The binder covers a surface of a YkgJ family cysteine cluster protein from Planctomycetota that is made up of a helix bearing leucines and glutamates, the loop after it, and a stretch near the N-terminus. All structures and binding outcomes here are computational estimates, and none has been measured.

Target sequence: MAKPWWKDGLPFKCTQCGHCCRIEGYVWVNQKEIDALALQLELTPEDFESKFVRQVGRRKSLIEKLNHECIFWEDGCTVYESRPTQCKTFPFWNQNLESLEEWLEVVEECPGSGTGVVYSAKEIDELRQGRGETNKS

Starting minibinder, 85 residues: SREGRAIARAALGREVSPLETEIARIFLDFYRREGRLPTPADLYRAAHREILGGRGSRRQRRILRKYVAIVWLAVHEEMLRLLAQ

Predicted structure:
């Protein structure tokens, strides 16, 4: 496999700026993620789904506020410990890593990108495949 | 900047624009000041500050990101090659 442009790693530090929570888009959730969020909020999964989840084709997404922010964004993520995989692996998504040009757009929109702990190419590869999480204490 | 033009030309294997020259100069200035090669983010932030005054339209910033990516990929590899000698 050809070496990716991030072969030497990339720095990132979550500043809880909310970029991933405040852009228009879907926050995809599977049942395990729904169960974890429901548990954190002391709701049944059924009640959680009825209040905070909508069906989008064959997939489920968290709902958003009228201003397109994630429903759980209030000067920080109110469900940080149970964030869906999508949120836990930000910014190391395939779409953000498609080219250095795409990555620099993330850097411009998210001040923690390009600073902090250097994630190795191996770590980035795990994260873009949905394994692990950024900013693990 | 004669140094920025020279390293950019060597790294890219072609004549370079004034913008590419300036980005390459900013790369070299970072290296001299910080004692390490800039990351892509370091280079973009420095170029955004110095070339666009930390501002710029969406179009100007998009163009800058494009040229920072081009210059960084080439000059970073060239610097690694030169430093390995």
């Amino acid at each position: 496999m050809a070496k990716p442009w991030w072969k030497d790693g990339l720095p990132f530090k979550c500043t809880q700026c909310g970029h991933c929570c405040r852009i228009e888009g879907y926050v995809w959730v599977n049942q395990k993620e729904i169960d974890a969020l429901a548990l954190q909020l002391e709701l049944t999964p059924e009640d959680f789904e009825s209040k905070f989840v909508r069906q989008v084709g064959r997939r489920k997404s968290l709902i958003e506020k009228l201003n397109h922010e994630c429903i759980f964004w209030e000067d920080g993520c109110t469900v940080y410990e149970s964030r869906p995989t999508q949120c836990k692996t930000f910014p190391f998504w395939n779409q953000n890593l498609e080219s250095l040009e795409e990555w620099l757009e993330v850097v411009e929109e998210c001040p923690g990108s390009g600073t902090g702990v250097v994630y190795s190419a191996k770590e980035i590869d795990e994260l873009r495949q949905g394994r692990g999480e950024t900013n693990k204490s | 900047s004669r140094e920025g033009r020279a390293i950019a030309r060597a790294a890219l294997g072609r004549e370079v624009s004034p913008l590419e020259t300036e980005i390459a100069r900013i790369f070299l200035d970072f290296y001299r000041r910080e004692g390490r090669l800039p990351t892509p983010a370091d280079l973009y932030r420095a170029a955004h500050r110095e070339i666009l005054g930390g501002r710029g339209s969406r179009r100007q910033r998009r163009i800058l990101r494009k040229y920072v990516a081009i210059v960084w990929l080439a000059v970073h590899e060239e610097m690694l090659r030169l430093l390995a000698q």

At the start, the binder's third and fourth helices lie against target Leu100, Leu104 and Val107, with polar contacts to target Glu108, Lys7 and the loop backbone. Each variant is made from, and compared with, the best design so far, called the template.

How does Y44E affect the thermodynamic favourability of binding? It is predicted to go down sharply. Tyr44, on the binder's third helix, rests against target Leu104 and Glu108 and hydrogen-bonds to the latter. The variant cannot be placed reliably on the target, but glutamate probably gives up the ring's cover over the leucine while bringing like charges together.

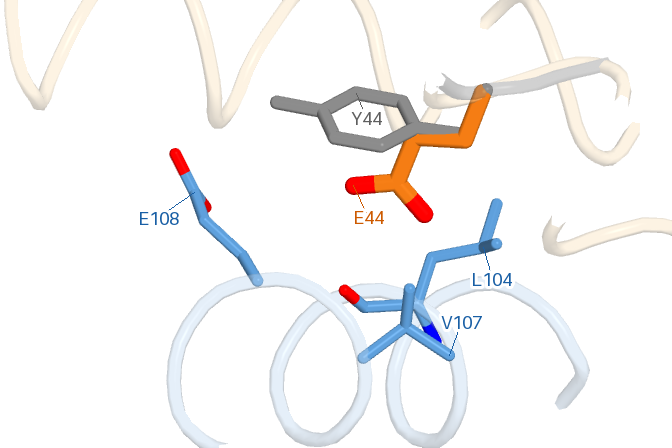
Y44E is overlaid on the template's pose by target Leu104, Val107 and Glu108, with the old side chain gray, the new one orange and target residues blue. In every panel, a dashed line is a polar contact in that particular model; the discussion ignores those that don't recur across predictions.

Following P40V and E77Q, how does the binder compare with the template? It is expected to bind worse. Binder Pro40, at the start of the third helix, touches target Leu100, and binder Glu77, on the fourth, forms a salt bridge with target Lys7. The variant's own contacts are uncertain, and this pair alone cannot separate the loss of the ring from the loss of the charge.

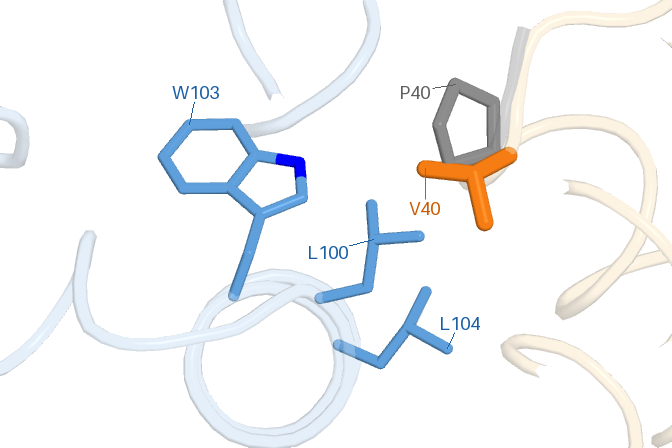
P40V is shown with target Leu100, Trp103 and Leu104.

Is the variant with only P40V a stronger binder? No, it is predicted to be weaker, so this substitution is harmful even with binder Glu77 intact. No dependable binding arrangement emerges. Proline may both steady the start of its helix and fit target Leu100 in a way that branched valine cannot.

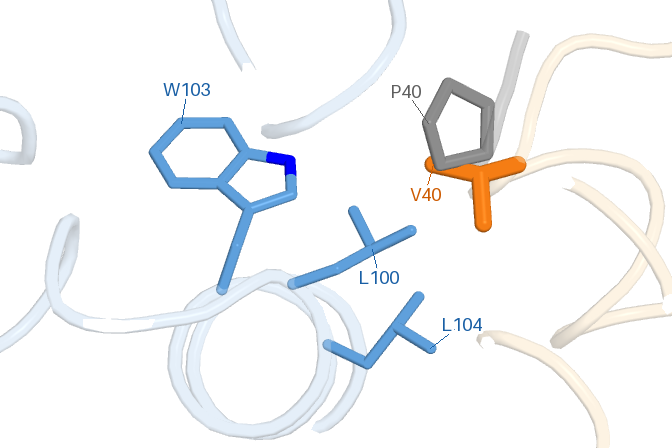
P40V appears beside target Leu100, Trp103 and Leu104.

What do R61N and V68W do to the favourability of binding? The computed favourability falls steeply. On the template's fourth helix, Arg61 forms a salt bridge with target Glu108, and Val68 sits against target Leu104. Asparagine is short and neutral, and tryptophan may be too bulky for the valine's space. The variant's placement is unresolved, and either substitution could be responsible.

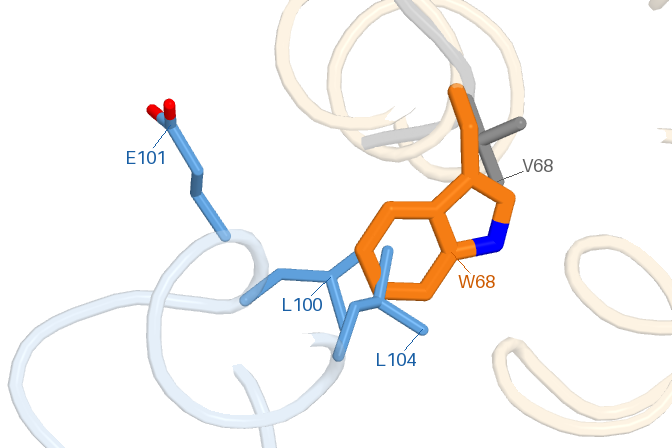
V68W is overlaid on the template's pose near target Leu100, Glu101 and Leu104.

After L80K, how does binding compare with the template's? It is predicted to be better. Leu80, late in the binder's fourth helix, has no lasting contact with the target, whereas lysine reaches target Asp8 and forms a salt bridge. It also comes near the positive target Lys7, but the attraction apparently outweighs that repulsion. L80K is carried forward.

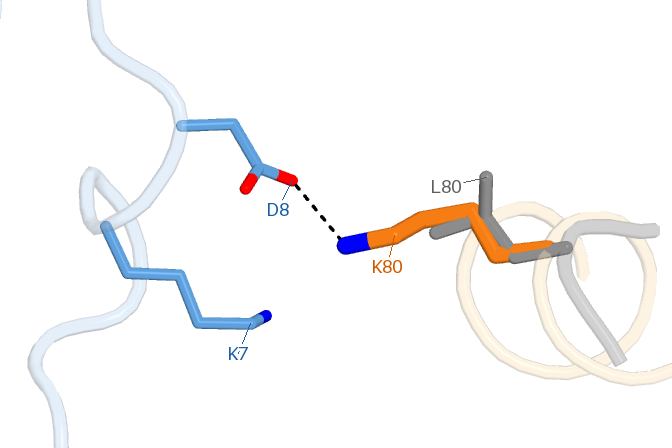
L80K is shown with target Lys7 and Asp8.

Does K66M make a stronger binder? No, the modelled binding is far weaker. Lys66, on the binder's fourth helix, only grazes target Glu101, and the variant has no well-defined position on the target. So slight a contact does not explain so large a loss, though a positive charge near this acidic helix may help at a distance.

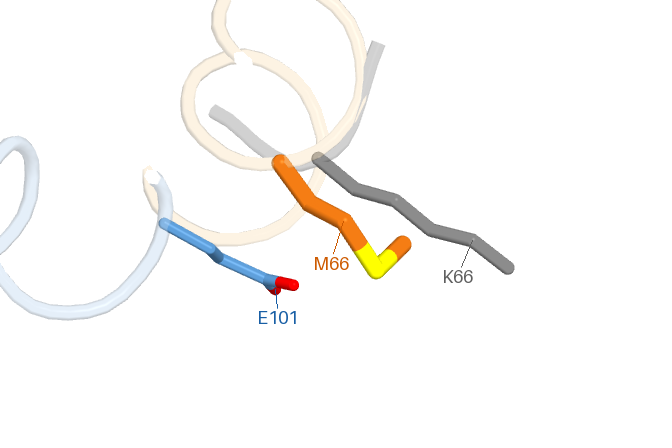
K66M is overlaid on the template's pose beside target Glu101.

How is the favourability of binding affected by I26V and I63T? It goes up in the prediction. These positions, on the binder's second and fourth helices, make no consistent target contact before or after. Elsewhere, binder Arg45 gains a hydrogen bond to the backbone of target Val107, while binder Ala41 loses touch with target Gly114. These shifts do not clearly explain the gain, and neither substitution can be credited alone. Both join the template.

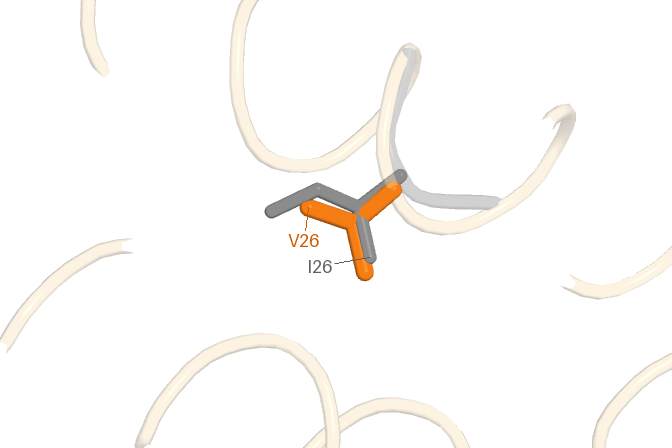
I26V is shown, with no target residue near enough to draw.

With Y44W and A69D, how does the binder compare with the template? It is expected to bind much worse. Tryptophan enlarges the ring of binder Tyr44 and removes the hydroxyl suited to target Glu108. Binder Ala69, on the fourth helix, nestles against target Leu100 and Glu101, where aspartate would meet a greasy side chain and a like charge. Either could spoil the fit, and the new contacts cannot be established.

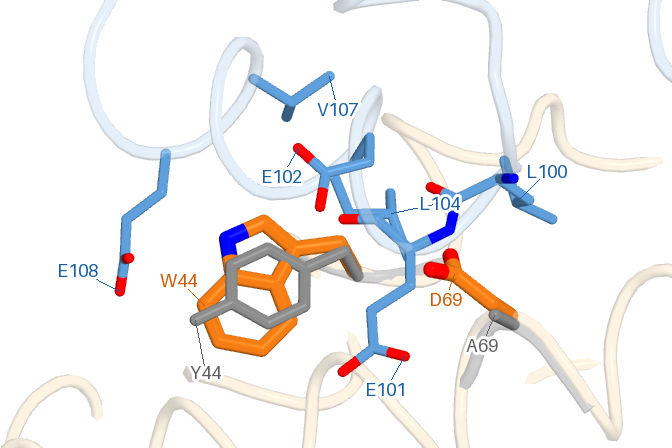
Y44W and A69D are overlaid on the template's pose near target Leu100, Glu101, Leu104 and Glu108.

Is the R65F variant a stronger binder? No, it is predicted to be far weaker. Arg65, on the binder's fourth helix, lies along target Leu104 and Glu105 and forms a salt bridge with Glu108. Phenylalanine touches all of these but cannot pair with a charge, and binder Ala69 also loses contact with target Glu101. Packing alone seems a poor replacement for positive charge among these glutamates.

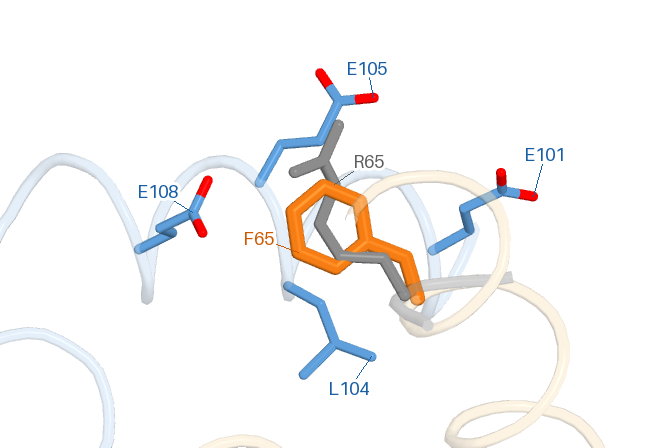
R65F is shown with target Glu101, Leu104, Glu105 and Glu108.

How does T39F change the favourability of binding? The computed favourability rises. Thr39, in the loop before the binder's third helix, touches only target Pro11, while phenylalanine spreads over target Gly9, Pro11 and Val118. Binder Pro40 now also meets target Leu10, binder Ala41 regains target Gly114, and binder Arg65 adds a salt bridge with target Glu105. A nonpolar side chain plausibly suits this patch better than threonine does. T39F is carried forward.

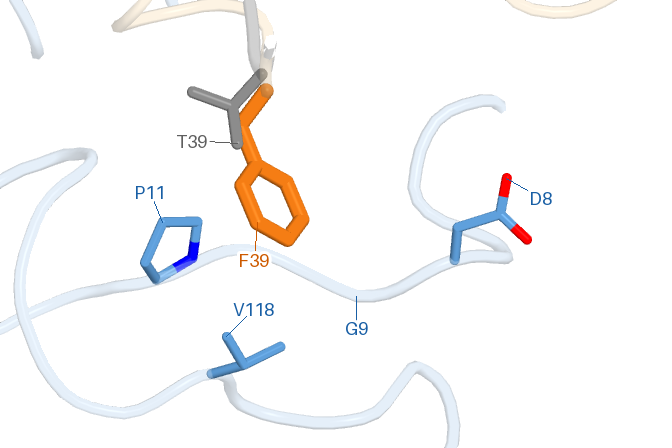
T39F is shown with target Asp8, Gly9, Pro11 and Val118.

Following R62K, how does the binder stand against the template? It is predicted to bind comparably. At this position on the binder's fourth helix, arginine and lysine each just brush target Glu101. Both the charge and the marginal contact are preserved, and the template keeps its arginine.

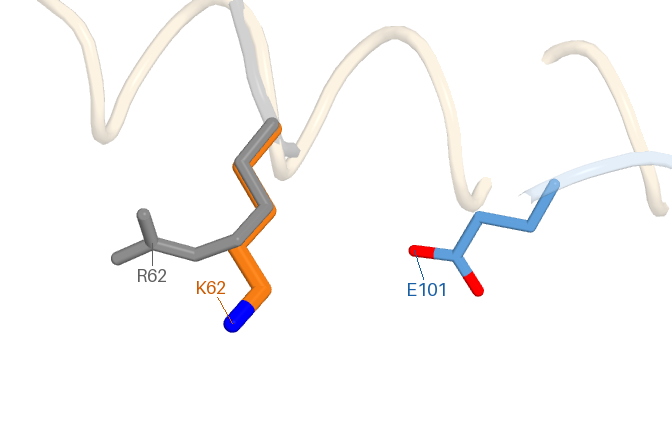
R62K is shown beside target Glu101.

Is the K66R variant a stronger binder? No, it is expected to bind about as well. Arginine settles against target Glu101, which binder Lys66 hardly reaches, yet the closer contact brings no clear benefit. Taken with the methionine result, this suggests that charge matters more than packing here. Lys66 stays.

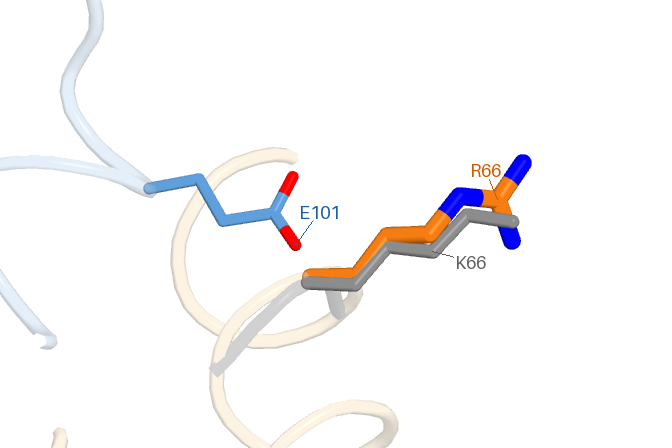
K66R is shown beside target Glu101.

What happens to the favourability of binding with R32H and F39V? It is essentially unaffected in the prediction. Position 32, on the binder's second helix, has no persistent target contact with either side chain. Binder Val39 keeps only target Pro11, and the contacts of binder Pro40 with target Leu10 and binder Ala41 with target Gly114 disappear. Nonpolar character at 39 may therefore count for more than the ring's reach, although R32H could mask a loss. The template is unchanged.

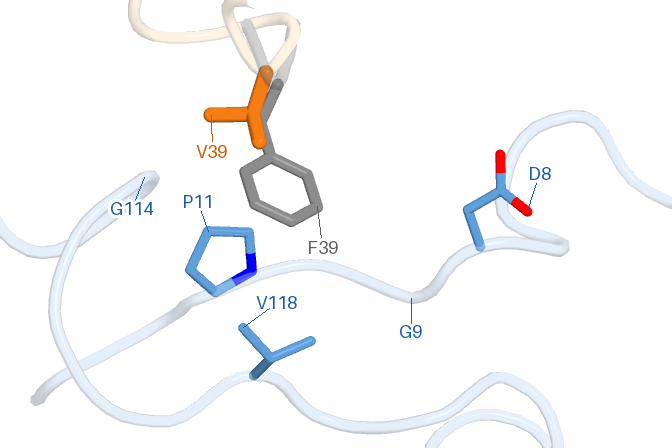
F39V is shown with target Asp8, Gly9, Pro11, Gly114 and Val118.

After R45V, how does binding compare with the template's? The modelled binding is similar. Arg45, on the binder's third helix, hydrogen-bonds to the backbone of target Val107, Pro111 and Ser113, while valine makes no stable contact. Those bonds may only just repay the cost of taking a flexible, charged side chain out of water. The substitution is not kept.

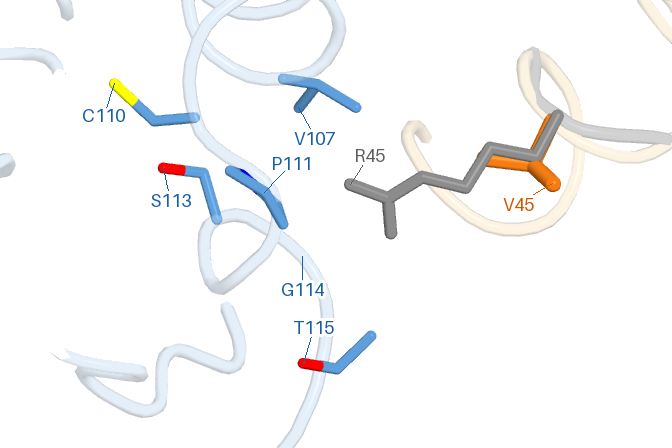
R45V is shown with target Val107, Cys110, Pro111 and Ser113.

Do P40N and L73Q give a stronger binder? No, they are predicted to give a much weaker one. Binder Pro40 lies against target Leu10 and Leu100, and binder Leu73 meets that same Leu100 from the fourth helix. Polar amides are probably poor partners for these leucines, but the variant's position is uncertain and the loss cannot be divided between the substitutions.

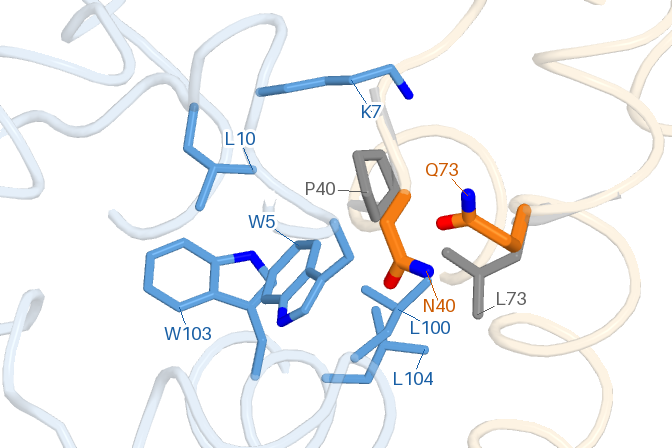
P40N and L73Q are overlaid on the template's pose near target Trp5, Leu10, Leu100 and Trp103.

How do R45M and K66R affect the favourability of binding? The computed favourability hardly moves. Methionine gives up the hydrogen bonds from binder Arg45 to the target backbone, while binder Arg66 leans on target Glu101. This agrees with the separate substitutions at these positions, and neither change is adopted.

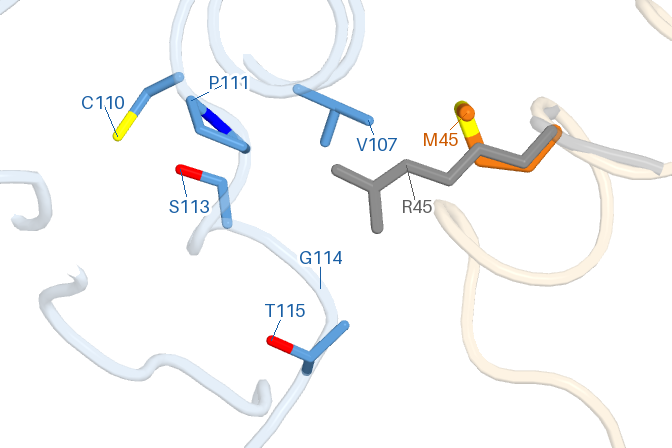
R45M is shown with target Val107, Cys110, Pro111 and Ser113.

Following R65K, how does the binder compare with the template? It is expected to bind about equally well. Like binder Arg65, lysine rests on target Leu104 and forms salt bridges with Glu105 and Glu108. Binder Lys66 gains packing with target Glu101, while binder Ala41 and Tyr44 lose theirs with target Gly114 and Glu108, respectively. Set beside phenylalanine, lysine suggests that the position needs a long side chain with a positive tip. Arg65 stays.

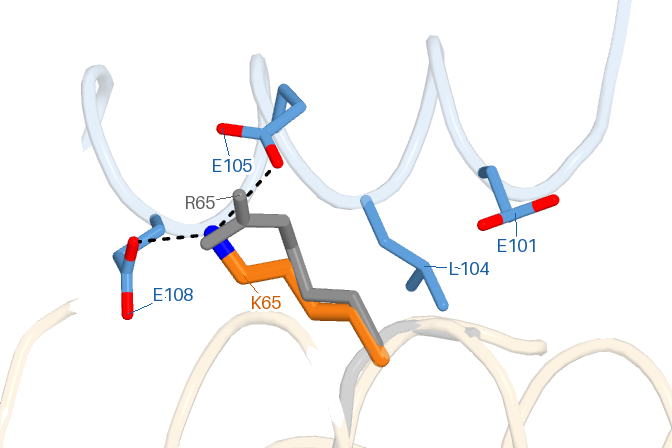
R65K is shown with target Glu101, Leu104, Glu105 and Glu108.

Is the P40M variant a stronger binder? No, its predicted binding is far weaker. Binder Pro40 fits against target Leu10 and Leu100, and with methionine there is no trustworthy picture of the complex. Since valine and methionine are both nonpolar and both lose ground, proline's compact shape or its restraint on the backbone is probably what matters.

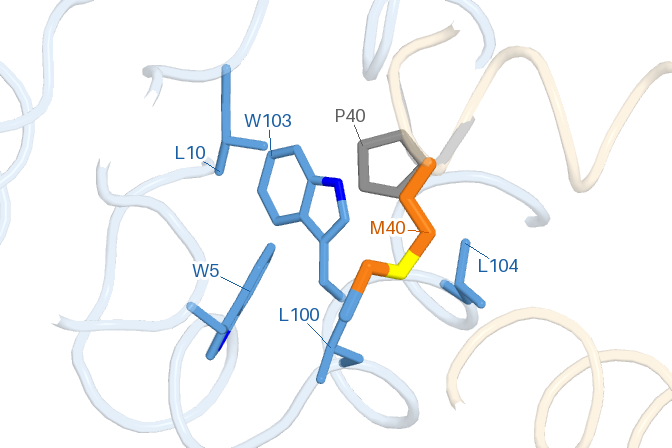
P40M is overlaid on the template's pose near target Trp5, Leu10, Leu100, Trp103 and Leu104.

The best design overall carries I26V, T39F, I63T and L80K. It is predicted to bind far better than the starting design, and its interface is modelled with confidence.

Final sequence: SREGRAIARAALGREVSPLETEIARVFLDFYRREGRLPFPADLYRAAHREILGGRGSRRQRRTLRKYVAIVWLAVHEEMKRLLAQ

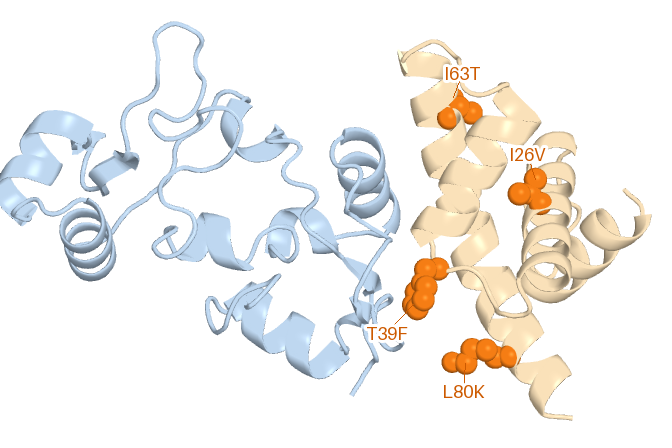
The whole final complex has the target in pale blue, the binder in pale orange and the side chains that differ from the start as orange spheres.

Against this target, the predictions favour a close nonpolar fit over Leu100 and Leu104, bordered by positive charge facing the glutamates. Binder Pro40, Tyr44, Val68, Ala69, Trp72 and Leu73 supply that fit, with proline preferred at 40 and the tyrosine also hydrogen-bonding to target Glu108. Binder Arg61 pairs with the same glutamate, and positions 65 and 66 each do well with arginine or lysine. At the edges, the predictions favour lysine at binder position 80, facing target Asp8, and a nonpolar residue at 39, over target Pro11. Binder Val26 and Thr63 help as a pair for unclear reasons, while position 45 tolerates losing its hydrogen bonds.

The changes to avoid, by these predictions, are replacing binder Pro40, putting an acid at 44, and removing the positive charge at 65 or 66. Added bulk at binder positions 44 and 68, an acid at 69, a polar residue at 73 and a neutral one at 61 are also suspect, though each appears only alongside another substitution.